Substitutions in a minibinder against D-aminoacyl-tRNA deacylase

The target was D-aminoacyl-tRNA deacylase: MRAVVQKVKKSSVKVDGKVVGQIGKGINALIGITEGDTLEDIEYLKNKILNLRIFEDEEGKLNKSLKDVNGELLVISQFTLYGDCRRGRRPSFIEALSGDKSEKIYNDFVDLCRKEVPNVQTGVFGAHMDVDIQNDGPVTLLIDSKKVF

The starting minibinder was: GYDDDDDDAFDEEDVDMEFTFRFGGVTVTVRVDKEINLIEIRTSDDKNIEIIVLAAAVALDLVEEMR

All structures and changes in binding described here were computed, not measured.

The first candidate was Phe10→Tyr + Asp61→Ala + Glu65→Gln. Binder Phe10 had rested on target Leu141, while in the binder's helix Asp61 lay near the like-charged target Asp84 and Glu65 grazed target Arg86. Where these substitutions were made, predicted affinity fell far below that of the starting design, which was retained. Tyr10 made little contact and Ala61 nothing steady. Removing a likely repulsion and gaining a salt bridge from binder Glu64 to target Arg86 apparently could not offset the cost.

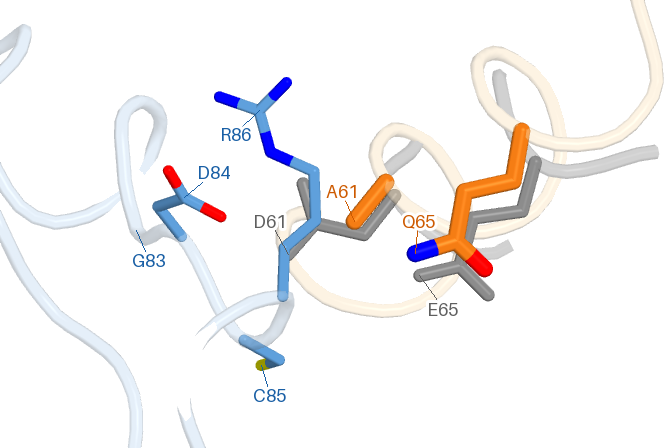
Asp61→Ala and Glu65→Gln near target Asp84 and Arg86, with old side chains gray, new ones orange and target residues blue. In every panel, a dashed line is a polar contact in that particular model; the text counts only contacts that most of the models share.

In Ala9→Tyr + Ile41→Leu + Ala57→Val, the loop residue Ala9 had only brushed target Arg53 and Leu62, the strand residue Ile41 had met target Thr140 and Leu142, and the helical Ala57 had touched target Leu81. After these changes, the binder was predicted to hold on more tightly than the starting design, and all three were kept. Tyr9 settled against target Ile54, Leu62, Val139 and Leu141. Leu41 kept the backbone hydrogen bond to Thr140, and Val57 stayed on Leu81. An aromatic ring covering a hydrophobic patch plausibly helped, though it was not tested alone.

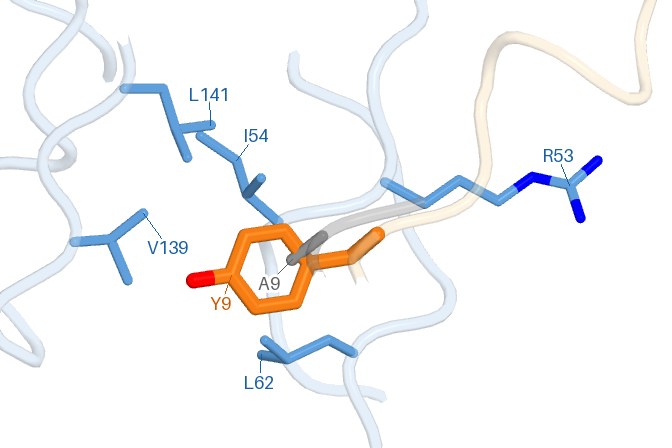
Ala9→Tyr with target Ile54, Leu62, Val139 and Leu141.

Next came Leu38→Met + Asp46→Gly + Leu54→Asp. Binder Leu38 had lain against target Leu52, Leu141 and Ile143, binder Asp46 had met target Pro138, and binder Leu54 had no lasting target contact. When these went in, modelled affinity fell below that of the best design so far. Met38 reached target Lys48 but gave up Leu141 and Ile143, and Gly46 left Pro138, so poorer packing may have been responsible.

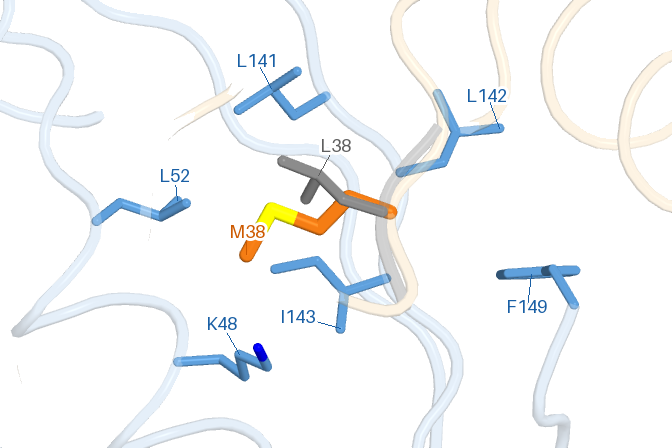
Leu38→Met among target Lys48, Leu52, Leu141 and Ile143.

Phe10→Val + Asn37→Phe replaced a loop residue that now only skimmed target Leu141 and a strand residue hydrogen-bonded to target Tyr44 and the Asp144 backbone. This variant's predicted engagement faded sharply, and it could not be placed reliably on the target. Phenylalanine cannot make the amide's hydrogen bonds, which offered one explanation.

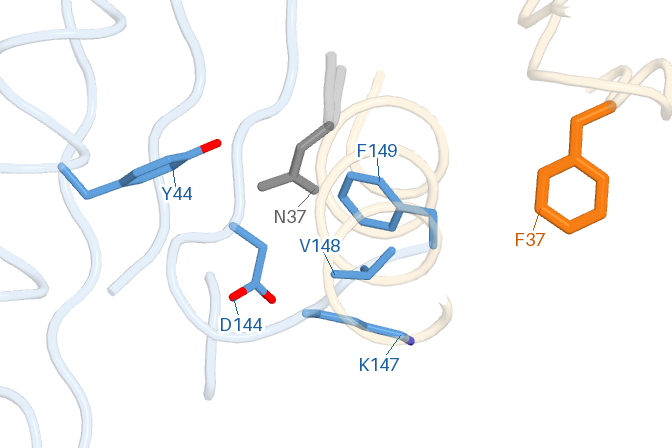
Asn37→Phe laid onto the earlier pose, near target Tyr44 and Asp144.

In Asp6→Glu + Ile39→Arg, the loop aspartate had made a backbone hydrogen bond to target Lys48, and the strand isoleucine had paired with the backbone of target Leu142 while touching that residue and Phe149. With this pair in place, computed affinity dropped steeply. No trustworthy pose emerged, perhaps because arginine brought a charge into a hydrophobic site.

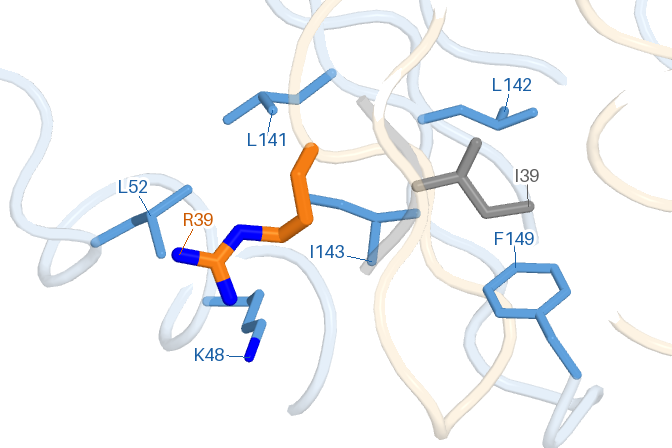
Ile39→Arg laid onto the earlier pose, near target Leu142 and Phe149.

Ile36→Arg + Lys47→Asp + Leu60→Ala followed. In the binder's loops, Ile36 had a backbone hydrogen bond to target Lys48 and Lys47 grazed target Ile133; in its helix, Leu60 met target Arg2, Leu142 and Phe149. After these substitutions, the modelled binder held on more tightly than the best design so far and took its place. Arg36 kept the backbone bond, Asp47 hydrogen-bonded to the backbone of target Asn135, and Ala60 retained only Phe149. Binder Asp46 also bonded to Asn135, and binder Ile52 reached target Thr140, suggesting that the loop and helix were better seated.

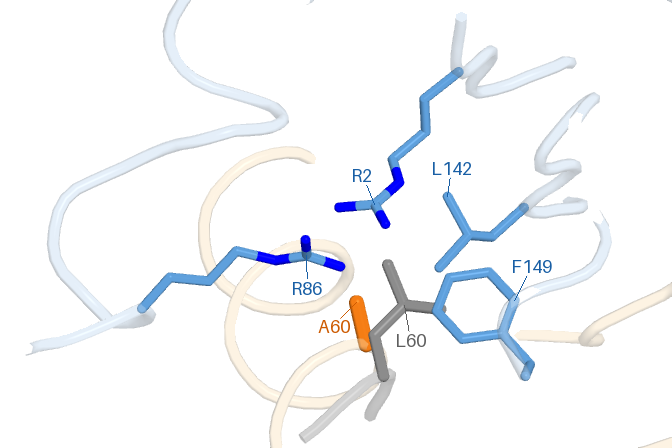
Leu60→Ala with target Arg2, Leu142 and Phe149.

Asp8→Glu + Glu40→Asp + Arg42→Lys altered a loop residue salt-bridged to target Arg53 and strand residues lying on target Leu141 and Pro138. When these were introduced, predicted affinity held about level, and they were not adopted. Glu8 lost the bridge, Asp40 stayed on Leu141, and Lys42 hydrogen-bonded to the Pro138 backbone, so gains and losses may have cancelled.

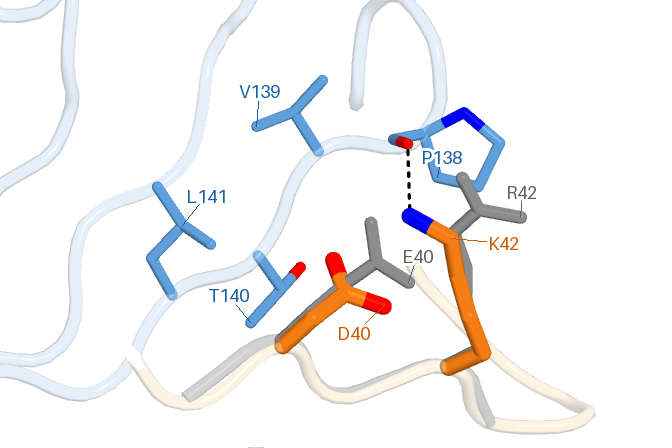
Glu40→Asp and Arg42→Lys along target Pro138 to Leu141.

Leu41→Val + Ala56→Lys + Asp61→Lys changed residues that had touched target Thr140, Leu142 and Cys85, respectively. The variant's computed engagement was far weaker, with no dependable pose. A long, charged lysine may not have fitted where Ala56 met Leu142, although the other changes could also have mattered.

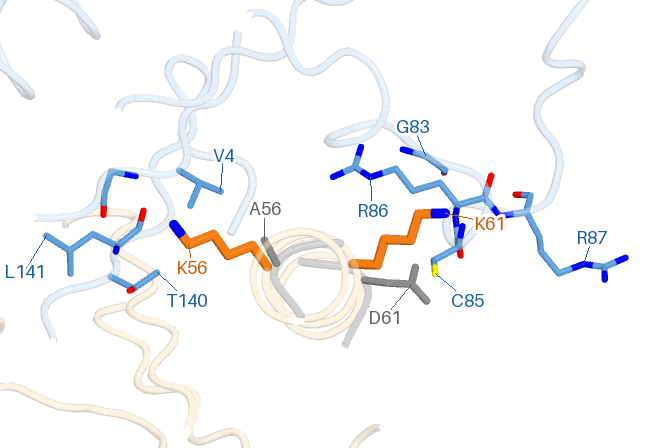
Ala56→Lys and Asp61→Lys laid onto the earlier pose, near target Val4, Cys85, Arg86 and Thr140.

In Asn37→Ala + Leu38→Ile + Val57→Leu, the asparagine had bonded to target Tyr44 and Asp144, the leucine had contacted target Lys48, Leu52 and Ile143, and the valine had met target Leu81. Where these changes were made, expected affinity plunged and the binder's placement became uncertain. Lost hydrogen bonds and ill-fitting hydrophobic shapes were both possible causes.

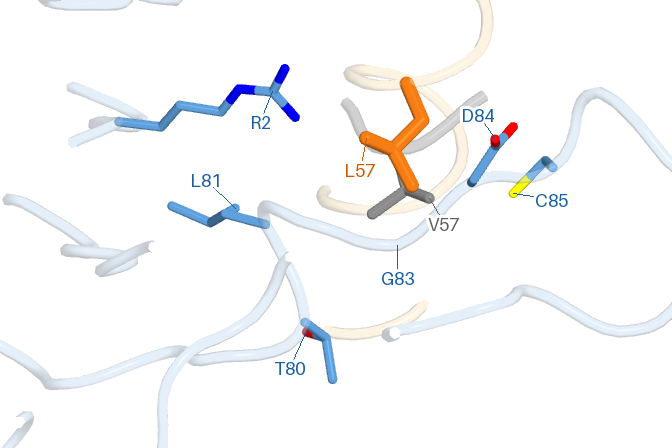
Val57→Leu near target Thr80, Leu81 and Cys85.

Asp8→Ser + Asn37→Ala removed the side chain bridging to target Arg53 and the amide bonded to target Tyr44 and Asp144. Afterward, the binder was predicted to hold on far more loosely than the best design so far. It had no reliable pose, and the recurrence of Ala37 suggested that the amide mattered.

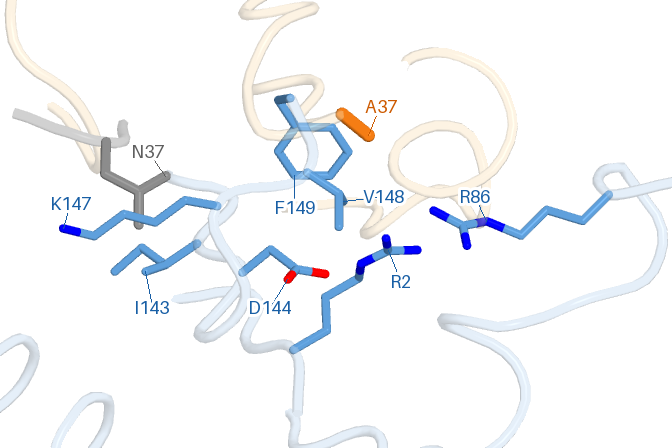
Asn37→Ala laid onto the earlier pose, near target Asp144 and Lys147.

The next candidate was Asp7→Leu + Asp47→Tyr + Glu64→Tyr. Binder Asp7 had touched target Asn51 and paired with the Arg53 backbone, binder Asp47 had bonded to target Asn135, and binder Glu64 had a salt bridge to target Arg86. When these went in, modelled affinity changed little, and they were set aside. Leu7 added target Leu52 to its contacts, possibly compensating for the polar bonds that both tyrosines gave up.

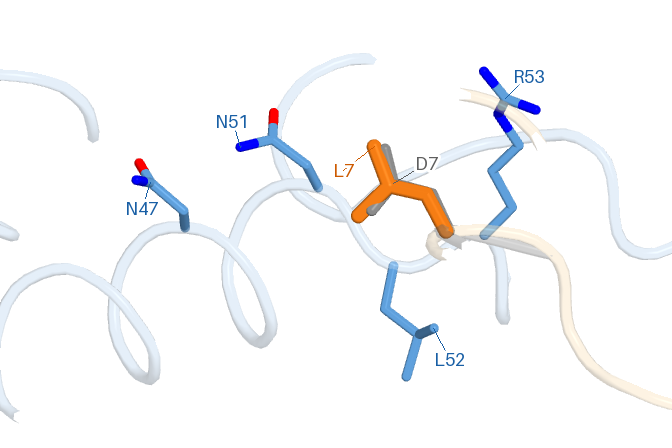
Asp7→Leu beside target Asn51, Leu52 and Arg53.

Asn37→Glu + Ile49→Met replaced the partner of target Tyr44 and Asp144 and a helix residue nestled against target Leu30, Val131 and Ile133. This variant's predicted engagement remained steady, and the best design so far stood. Glu37 kept the Tyr44 bond and traded the Asp144 bond for a salt bridge to target Lys147, while Met49 kept the isoleucine's partners. Position 37 thus seemed to accept another hydrogen-bonding side chain.

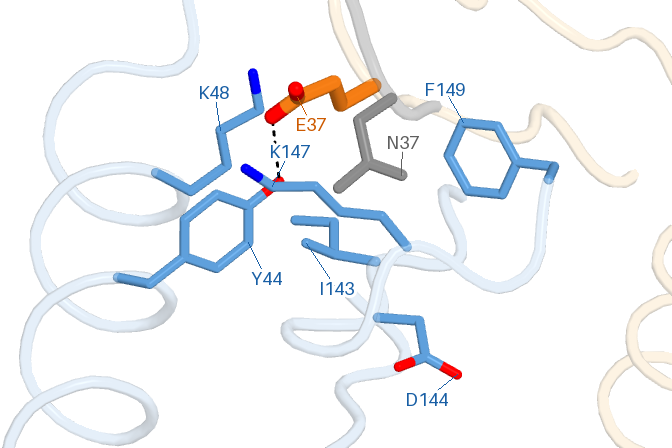
Asn37→Glu with target Tyr44, Asp144 and Lys147.

In Asp4→Val + Asn37→Ala + Ala60→Leu, the loop aspartate had brushed target Arg53, the asparagine had bonded to target Tyr44 and Asp144, and the alanine had touched target Phe149. Where these were substituted, computed affinity fell a long way. The binder shifted, and none of the new residues kept steady target contact. Losing the amide again looked costly, though added bulk at position 60 may have contributed.

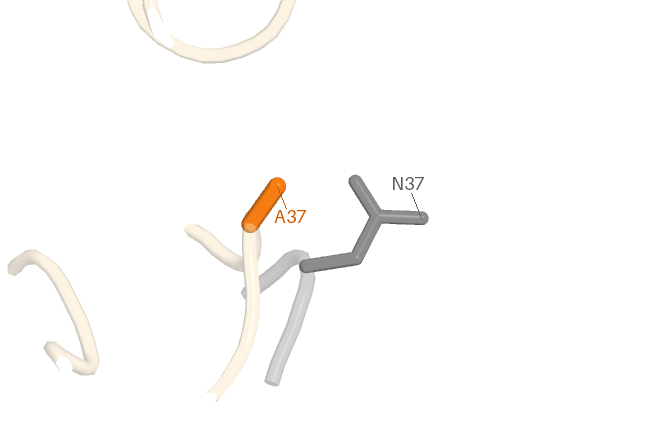
Asn37→Ala, with the old binder laid onto the new pose and no target residue close enough to draw.

Tyr2→Trp + Asp47→Met + Ala60→Val changed residues that had met target Asn47, the Asn135 backbone and Phe149, respectively. After these substitutions, the binder was expected to hold on more loosely than the best design so far. Val60 reached target Arg2 and Leu142, but Trp2 found no steady partner and Met47 only grazed target Ile133. Binder Asp46 also lost its bonds to target Gln6 and Asn135, so a loosened loop was a plausible cause.

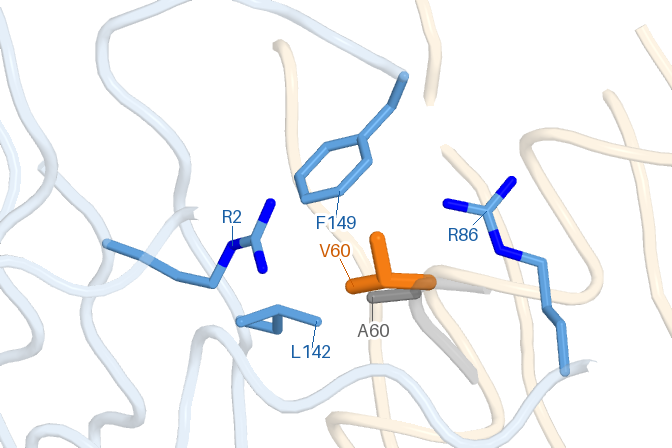
Ala60→Val with target Arg2, Leu142 and Phe149.

In Tyr2→His + Lys34→Arg + Val63→Met, the tyrosine had rested on target Asn47, the loop lysine had skimmed target Phe149, and the helical valine had leaned on that same ring. When these were put in, predicted affinity held, and they were not carried forward. His2 lost its contact, Arg34 hydrogen-bonded to the Phe149 backbone and Met63 stayed against Phe149, apparently an even trade.

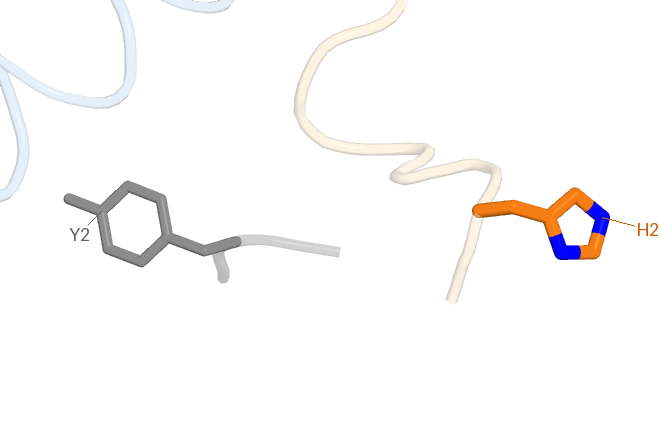
Tyr2→His, with the old binder laid onto the new pose and no target residue near enough to show.

Ile49→Val + Ala56→Gly trimmed two helix residues, the first facing target Leu30, Val131 and Ile133 and the second target Leu142. The variant's modelled engagement weakened greatly, leaving no credible pose. Smaller side chains may have left gaps, and glycine may also have destabilized the helix.

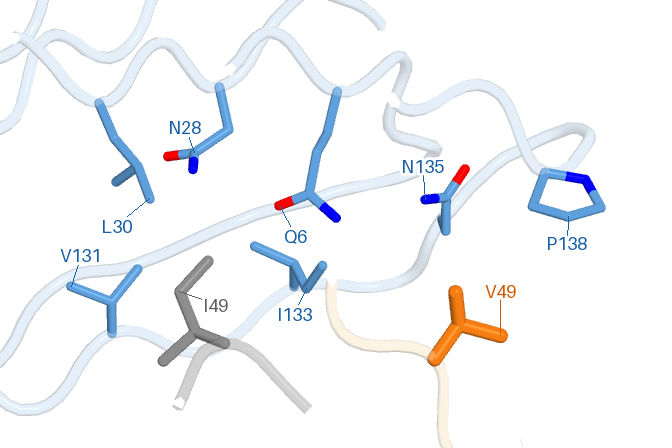
Ile49→Val laid onto the earlier pose, near target Leu30, Val131 and Ile133.

Asp8→Ser + Ile49→Arg replaced the salt-bridge partner of target Arg53 and the isoleucine on target Leu30, Val131 and Ile133. Where this pair was introduced, predicted affinity climbed, and both were kept. Ser8 had no steady target contact, but binder Tyr9 gained a hydrogen bond to the Arg53 backbone. Arg49 still lay against Leu30 and Val131 and added hydrogen bonds to target Gln78 and the Met129 backbone. Its hydrocarbon stem probably preserved packing while its tip reached polar groups, though it was not tested alone. Tolerance of Ser8 here also implicated Ala37 in their earlier pairing.

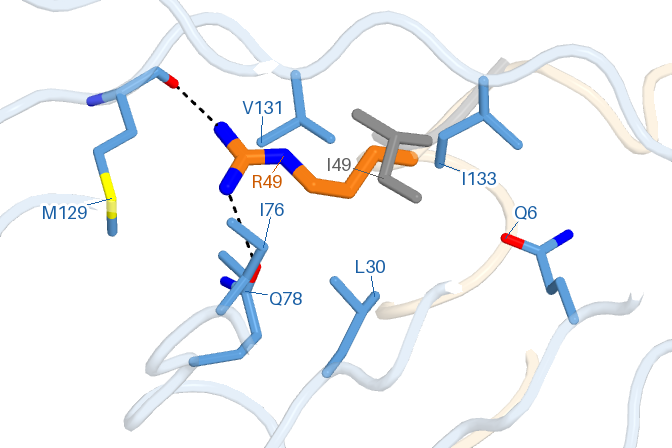
Ile49→Arg with target Leu30, Gln78, Met129 and Val131.

This candidate was the best overall, with a confidently modelled interface and far better predicted binding than the start. It carried Asp8→Ser + Ala9→Tyr + Ile36→Arg + Ile41→Leu + Lys47→Asp + Ile49→Arg + Ala57→Val + Leu60→Ala.

Its sequence was: GYDDDDDSYFDEEDVDMEFTFRFGGVTVTVRVDKERNLIELRTSDDDNREIIVLAAVVAADLVEEMR

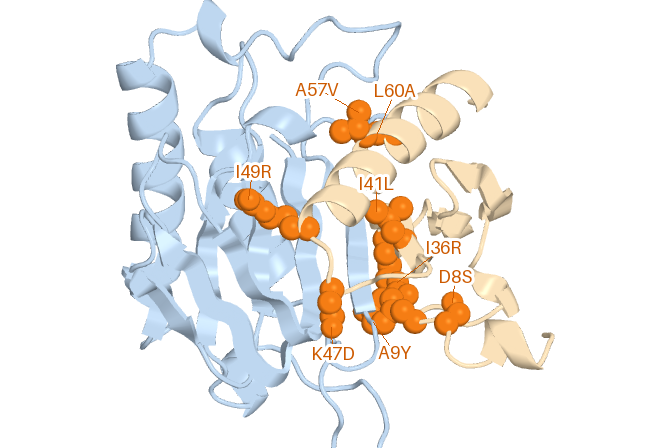
The final complex, with the target pale blue, the binder pale orange and side chains that differ from the start as orange spheres.

The predictions favored a binder strand paired through positions 39 and 41 with the backbone of target Leu142 and Thr140, with hydrophobic side chains at 38, 39 and 41 and Asn or Glu at 37 to hydrogen-bond to target Tyr44. In the binder's loops, they favored tyrosine at 9 over the patch around target Ile54 and Val139, and aspartates at 46 and 47 near target Gln6 and Asn135. In its helix, they favored a long side chain at 49, best of all arginine reaching target Gln78, alanine at 56 and 60, and valines at 53 and 57 against target Leu81. Because substitutions came in groups, these preferences remained inferences. On that footing, the predictions argued against a nonpolar residue at binder position 37, arginine at 39, a shortened side chain at 49, and lysine or glycine at 56.